Designing a nanobody against YkuV

The target is the thiol-disulfide oxidoreductase YkuV: MKLRQPMPELTGEKAWLNGEVTREQLIGEKPTLIHFWSISCHLCKEAMPQVNEFRDKYQDQLNVVAVHMPRSEDDLDPGKIKETAAEHDITQPIFVDSDHALTDAFENEYVPAYYVFDKTGQLRHFQAGGSGMKMLEKRVNRVLAETE

The starting nanobody, numbered sequentially along its chain, is: QVQLVESGGGLVQPGGSLRLSCAASGSNFRFDIMGWYRQAPGKQRELVAHITSRGRTKYADSVKGRFTISRDNAKNTVYLQMNSLKPEDTAVYYCNERPRSADRPPPPDDDKYSSWGQGTQVTVSS

A model of the two together, with the target as the first chain:
């Protein structure tokens, strides 16, 4: 995705965990963090405590949505997805992207990946890989400062 | 181990058509981005087309409207239909499989982190 592109519709899921959410519900009042992860992704798991910290610290100001992106047949197991989400305290809504519907709509190639949308649903920041969590926090804070 | 086997290259007249095939084995084919690259003598290898697991495509500007990439996930095969061939399309065509990875966002020249076939020659000449 390119900066200022609108958030894709959140459709084509195999399932939702921890409730479901629509694009319409995310737009208008709060910016949104959408992050891609996989049960086979150790860098995703290592970064998850910081994602959880953003979720909890900003729960009234920031929407957080997880997307589970499979990379192999072993990543499709619904029981493992649910168990791993619980083990890593992923309590936000999880779009289970077993058919790569959001993966393709976002043009996402990697996990972990992080997409920051403003309250109008426009992309403001994208990053991939596990080492940029300080930058992610900085970008989230900039977008939050714009929504008074 | 991933193995990629190209077929369907050959000699064709300008304006003609060819269909390339690439059979994959030992891979997570249905989850990976599949692509075709080409390399002409004395030139760098360039992207021709790629296709995602769900069928989203991207083409080099030089081939848009003439070439079509497709895939059959049940057969682990990717295709390149080449129509309206021109002499400048003459090259070795390589099949490429790029896995989705957690550990390494690709460097600017990300062909280092993917699997390649041996190539099939396409020659467009009268």
């Amino acid at each position: 995705m390119k900066l200022r592109q609108p958030m894709p519709e959140l459709t084509g899921e195999k399932a939702w965990l921890n409730g479901e959410v629509t694009r319409e519900q995310l737009i208008g009042e709060k910016p949104t963090l959408i992050h891609f992860w996989s049960i086979s992704c150790h860098l995703c798991k290592e970064a998850m405590p910081q994602v959880n910290e953003f979720r909890d610290k900003y729960q009234d100001q920031l929407n957080v949505v997880a997307v589970h992106m499979p990379r192999s047949e072993d990543d499709l197991d619904p029981g493992k997805i649910k168990e791993t989400a619980a083990e890593h305290d992923i309590t936000q809504p999880i779009f289970v992207d077993s058919d790569h519907a959001l993966t393709d709509a976002f043009e996402n190639e990697y996990v972990p990946a992080y997409y920051v949308f403003d309250k109008t649903g426009q992309l403001r920041h994208f990053q991939a890989g596990g080492s940029g969590m300080k930058m992610l926090e900085k970008r989230v804070n900039r977008v939050l400062a714009e929504t008074e | 181990q991933v193995q990629l086997v190209e077929s369907g290259g050959g000699l064709v007249q300008p304006g003609g058509s060819l269909r390339l095939s690439c059979a994959a084995s030992g891979s997570n084919f249905r989850f990976d981005i599949m692509g075709w690259y080409r390399q002409a003598p004395g030139k760098q290898r360039e992207l021709v087309a790629h296709i995602t697991s769900r069928g989203r495509t991207k083409y080099a500007d030089s081939v848009k409207g003439r070439f079509t990439i497709s895939r059959d996930n049940a057969k682990n095969t990717v295709y390149l239909q080449m129509n309206s061939l021109k002499p400048e399309d003459t090259a070795v065509y390589y099949c490429n499989e790029r896995p989705r990875s957690a550990d390494r966002p690709p460097p600017p020249d990300d062909d280092k982190y993917s699997s390649w076939g041996q190539g099939t020659q396409v020659t467009v000449s009268s």

All structures are computed, and each mutation's effect is inferred from the predicted interface rather than measured.

The first mutant combines Ser101His and Asp103Gly in CDR3, where both original residues only graze the target. The pair is expected to make little difference and is not kept. His101 rests on the target's Tyr110, and both new residues form main-chain hydrogen bonds with its Val111, without evident benefit.

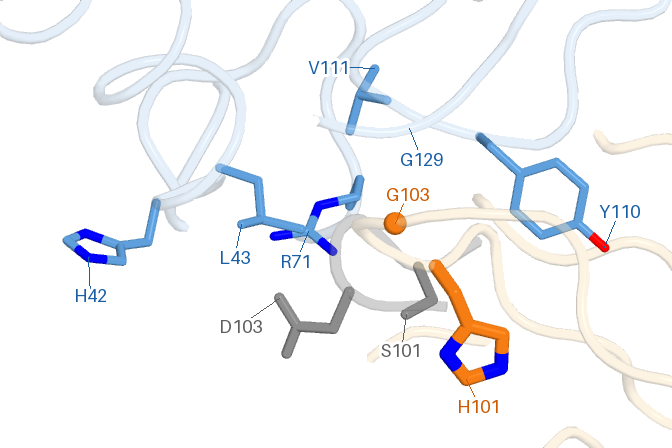
Ser101His and Asp103Gly near target Tyr110 and Val111, with old side chains gray, new ones orange and target residues blue. The close-ups each come from a single predicted structure, whose polar contacts are dashed; the text goes by what most predictions agree on, which may be fewer bonds.

Pro106Leu replaces a CDR3 proline that lies against the target's Tyr110. No real change is expected, so proline stays. Leucine covers the same tyrosine, suggesting that this contact does not require proline's ring.

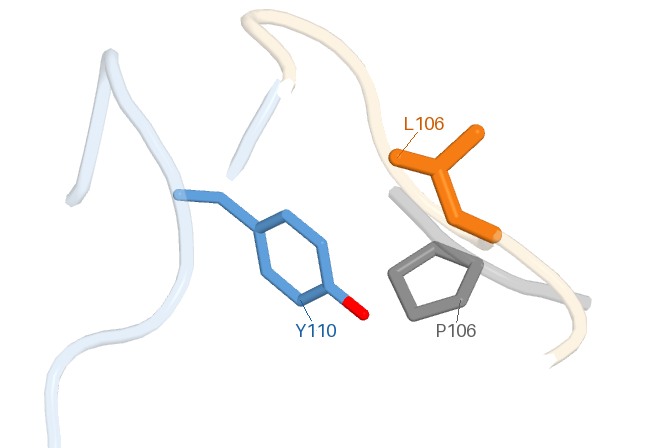
Pro106Leu beside target Tyr110.

In CDR1, Phe31Gln changes a ring nestled among the target's Pro70, Arg71, Ser72, Glu73, Leu76 and His100. This is expected to hurt. Glutamine hydrogen-bonds to Glu73 and His100 but leaves Pro70 and Leu76, and the binder's Arg30 loses its salt bridge to Glu73. The polar bonds probably cannot replace the nonpolar packing.

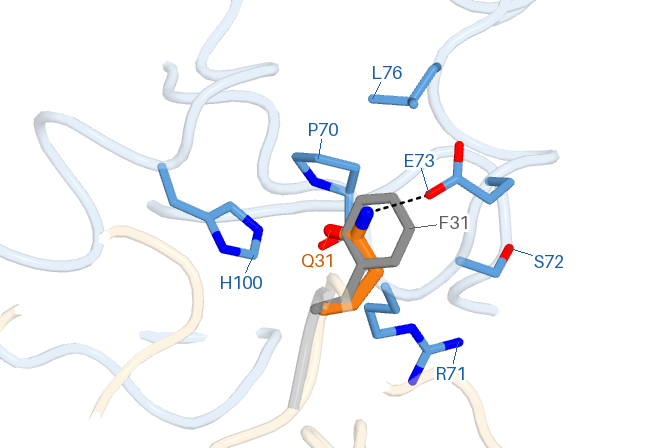
Phe31Gln among target Pro70, Glu73, Leu76 and His100.

Phe31Ser puts a small polar residue in the same site. It is expected to hurt badly, and the complex can no longer be modelled reliably. Serine is presumably too short to fill the ring's space.

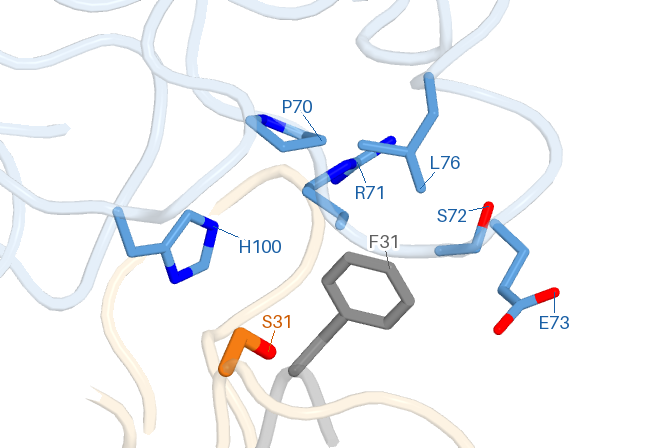
Phe31Ser among target Pro70, Arg71, Leu76 and His100.

Asn28Ile alters a CDR1 residue that touches the target's Ser72. The mutation is expected to hurt severely, leaving the binder's placement uncertain. That modest contact does not explain the loss, though asparagine may support a loop shape that branched isoleucine cannot.

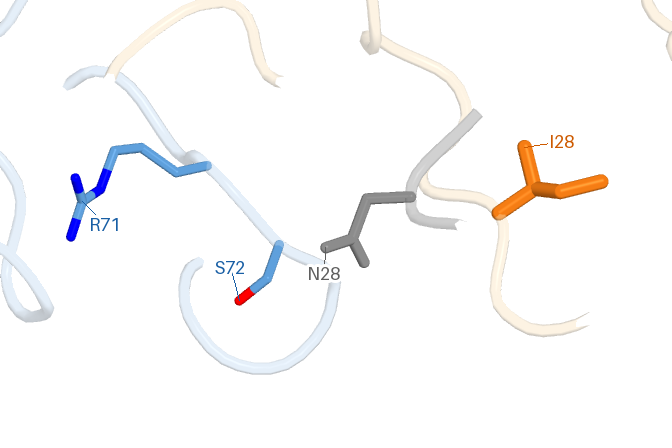
Asn28Ile near target Arg71 and Ser72.

Phe31Lys swaps the ring between the target's Pro70 and Leu76 for a flexible, charged chain. This is expected to hurt greatly, and no dependable complex emerges. Like glutamine and serine, lysine lacks the broad nonpolar face this site seems to need.

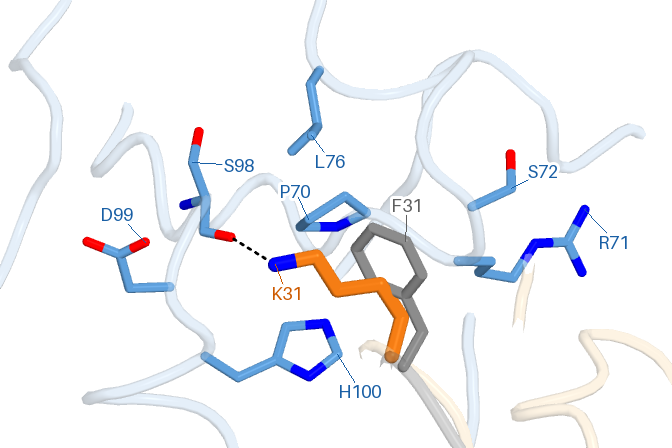
Phe31Lys near target Pro70, Arg71, Leu76 and His100.

Phe31Thr comes with Arg54Lys, which changes a CDR2 arginine that hydrogen-bonds to the backbone of target Asp99 and leans on target Ala101 and Asp104. Together they are expected to hurt badly, with no trustworthy binding arrangement. Losing Phe31 could be enough, so little is learned about Lys54.

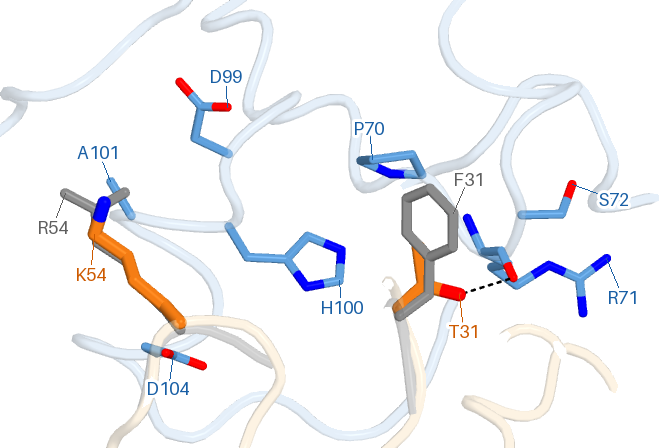
Phe31Thr and Arg54Lys with target Pro70, Asp99, His100 and Asp104.

Arg30Phe and Arg100Met remove two positive charges. Arg30 pairs with the target's Glu73, while Arg100, in CDR3, pairs with its Asp104, bonds to its Asn108 backbone and touches its Met69, His100 and Glu109. The mutant is expected to hurt. Phe30 finds no stable partner, and Met100 packs against the target but makes no polar bonds. The binder's Arg56 picks up the Asp104 salt bridge, but losing charge opposite an acidic surface is a likely cost.

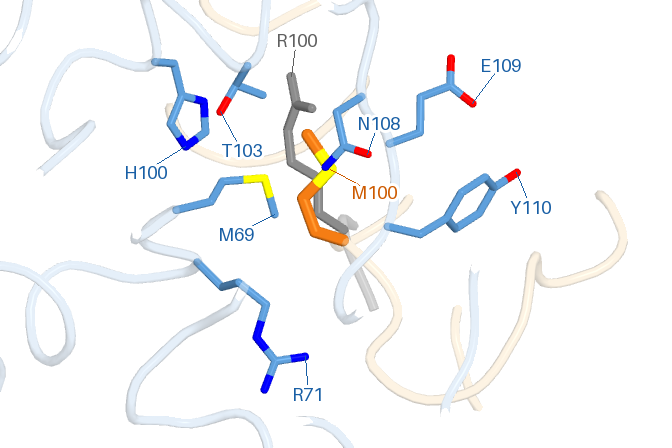
Arg100Met near target Met69, Arg71, Asn108 and Glu109.

Ser53Ile changes a CDR2 serine hydrogen-bonded to the target's His100, and Arg98His changes a CDR3 arginine paired with its Glu109. The combination is expected to hurt considerably. Ile53 merely rests on His100, and His98 bonds to target Tyr110 instead of Glu109. Either lost polar interaction could be responsible.

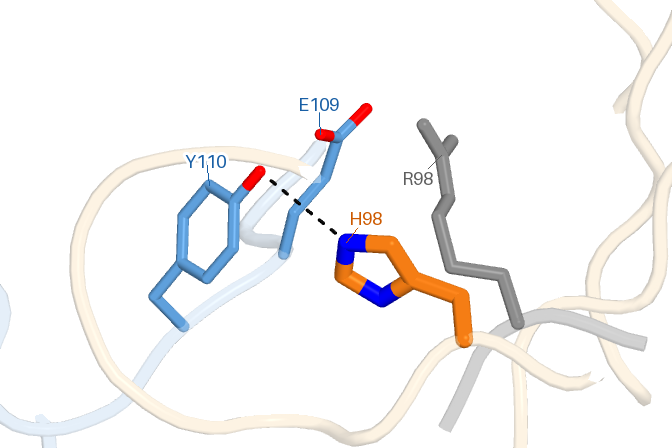
Arg98His beside target Glu109 and Tyr110.

Arg54Gly, Arg100Phe, Pro106Ala and Asp110Ser are made together. The arginines both contact the target's Asp104 and the proline its Tyr110, while the binder's Asp110 has no lasting contact. The set is expected to hurt heavily and yields no reliable model. Removing both arginines is a plausible cause, though no mutation is isolated.

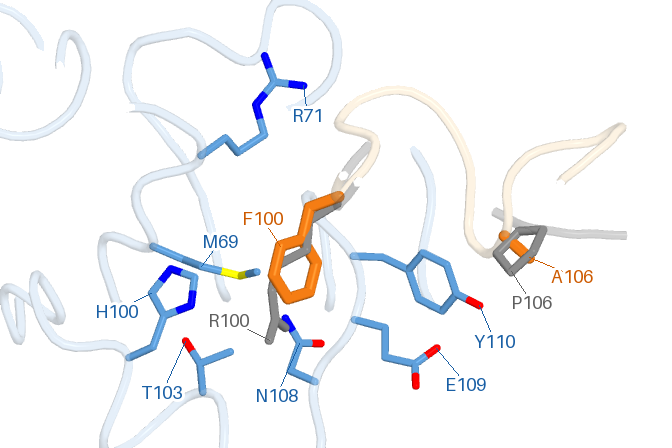
Arg100Phe and Pro106Ala with target Met69, Glu109 and Tyr110.

Another mutant combines Arg54Ile, Ala102Lys, Asp103Thr and Pro106Trp. Arg54 holds the target's Asp99 backbone and Pro106 meets its Tyr110, while Ala102 and Asp103 brush the region around its Leu43. This is expected to hurt a great deal, and the binder's position is unresolved. The lost arginine or the added CDR3 bulk might be to blame.

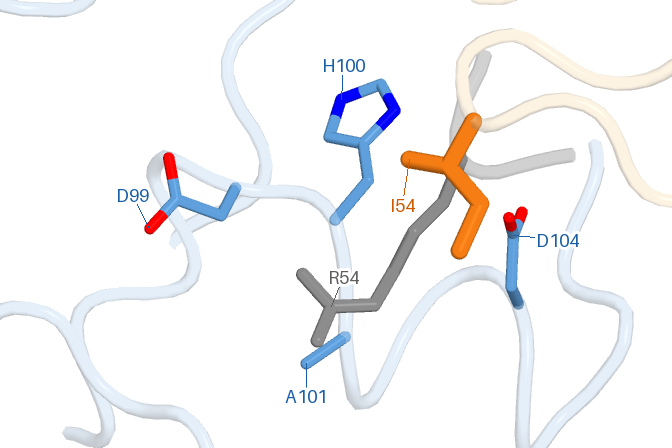
Arg54Ile near target Asp99, Ala101 and Asp104.

Pro106Lys and Asp110Ser change the proline on the target's Tyr110 and the aspartate that has no regular partner. The expected effect is negligible, and the starting nanobody remains the best design so far. Neither new residue holds the target, suggesting that the proline's contact is dispensable.

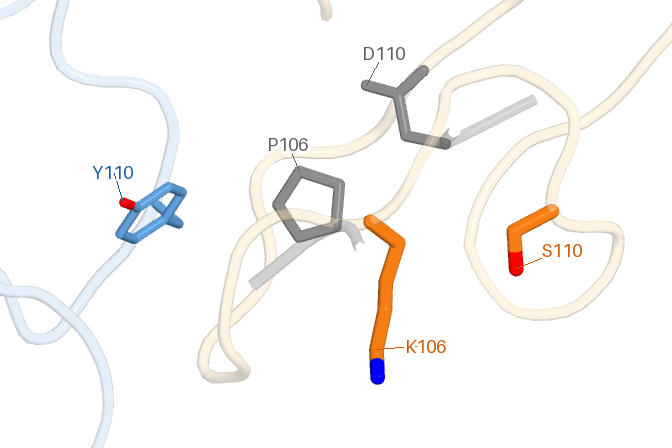
Pro106Lys and Asp110Ser with target Tyr110.

Ile33Arg replaces a nonpolar CDR1 residue lying against the target's Glu109. It is expected to help, and becomes the best design so far. Arg33 forms a salt bridge with the glutamate, probably suiting its charge better than isoleucine does. The binder's Asp103 also settles against target Cys41 and bonds to the backbone of target His42 and Leu43, which may contribute.

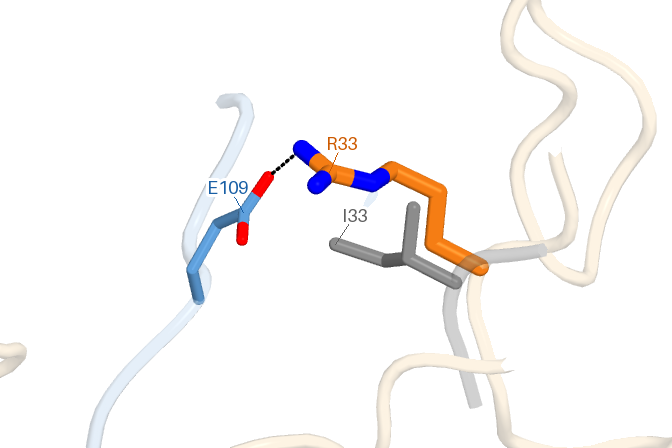
Ile33Arg beside target Glu109.

Thr52Ser and Arg100Lys are added to that design. Thr52, in CDR2, hydrogen-bonds to the target's Asp104, while Arg100 pairs with that aspartate, bonds to the target's Asn108 backbone and touches its Met69, Arg71 and Thr103. The pair is expected to help and is carried forward. Ser52 keeps the hydrogen bond, Lys100 lies against target Met69, Arg71, His100 and Glu109, and the binder's Arg56 takes over the Asp104 salt bridge. Smaller side chains may ease crowding there, but neither mutation can be credited alone.

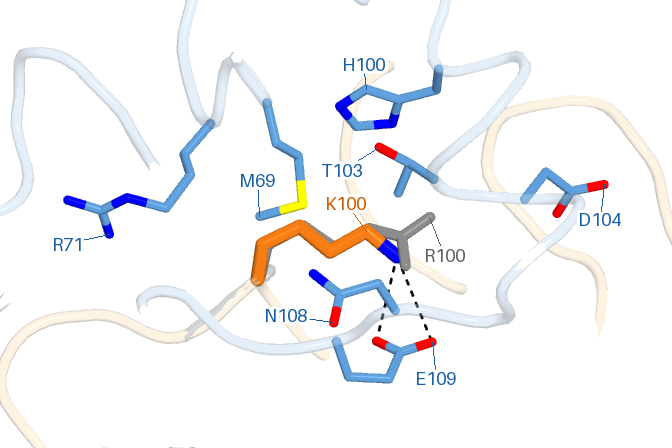
Arg100Lys among target Met69, Arg71, Asp104 and Glu109.

Arg30Lys and Arg56Pro change arginines that form salt bridges, the first with target Glu73 and the second, in CDR2, with target Asp104 and Glu107. Compared with the best design so far, this is expected to hurt. Lys30 keeps its bridge, but Pro56 hardly reaches Asp104 and the binder's Ser52 loses its bond there, making proline the likelier cause.

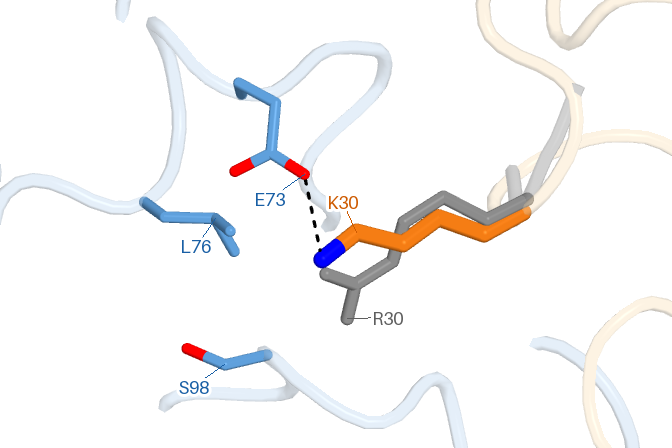
Arg30Lys near target Glu73 and Leu76.

Arg104Trp alters a CDR3 residue whose backbone hydrogen-bonds to the target's Tyr110. The swap is expected to hurt and is dropped. Tryptophan only skims target Leu43, the hydrogen bond disappears, and the binder's Asp103 leaves target Cys41. The bulky ring may displace the loop.

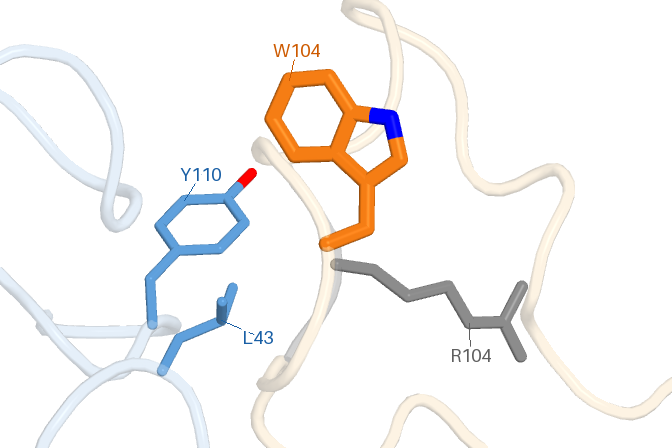
Arg104Trp near target Leu43 and Tyr110.

Ser101His, Ala102Glu, Asp103Gly and Arg104Pro rewrite a stretch of CDR3. In the best design so far, Ser101 makes main-chain bonds with target Glu109 and Val111, Ala102 touches target Cys41 and Arg71, Asp103 holds the backbone of target His42 and Leu43, and Arg104 bonds to target Tyr110. The set is expected to help and is kept. Glu102 takes over the His42 and Leu43 bonds and forms a salt bridge with Arg71. His101 retains the main-chain bonds, Gly103 adds one to Val111, and Pro104 rests on target Gly129. Since Ser101His with Asp103Gly made little difference earlier, Glu102 and Pro104 are plausible contributors, but the background has changed and the four may act together.

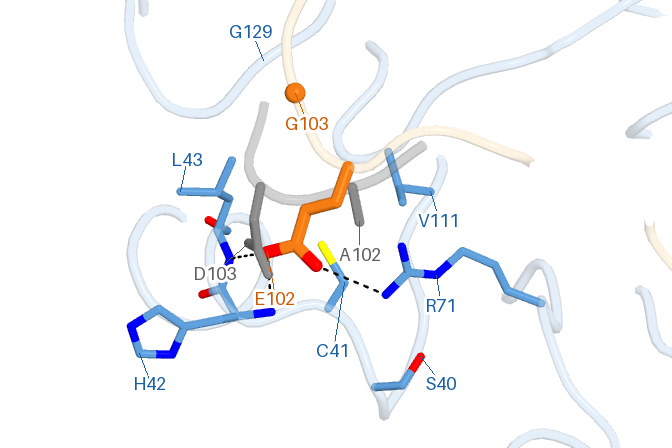
Asp103Gly and Ala102Glu near target His42, Leu43, Arg71 and Val111, with the old binder laid onto the new pose.

This mutant is the best overall, with a confidently modelled interface and much better predicted binding than the start. It carries Ile33Arg, Thr52Ser, Arg100Lys, Ser101His, Ala102Glu, Asp103Gly and Arg104Pro.

Its sequence is: QVQLVESGGGLVQPGGSLRLSCAASGSNFRFDRMGWYRQAPGKQRELVAHISSRGRTKYADSVKGRFTISRDNAKNTVYLQMNSLKPEDTAVYYCNERPKHEGPPPPPDDDKYSSWGQGTQVTVSS

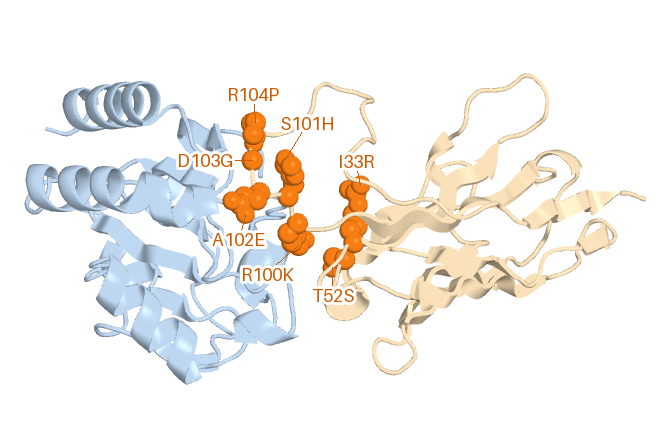
The final complex, with the target pale blue, the binder pale orange and side chains that differ from the start as orange spheres.

For YkuV, the predictions favor phenylalanine at binder position 31, against the target's Pro70 and Leu76, and asparagine at 28. They favor positive side chains facing the target's acids: the binder's Arg30 at Glu73, Arg33 and Arg98 at Glu109, and Arg56 at Asp104 and Glu107. Small hydroxyl residues at binder positions 52 and 53, with Arg54 and Lys100, complete this polar surface, though their individual contributions are untested. In CDR3, the favored loop bonds its main chain to target Glu109 and Val111 and places an acid by the backbone of target His42 and Leu43, while position 106 tolerates some variation. The predictions argue against polar or charged replacements for the binder's Phe31, isoleucine at 28, tryptophan at 104, and combinations that strip positive charge from the interface.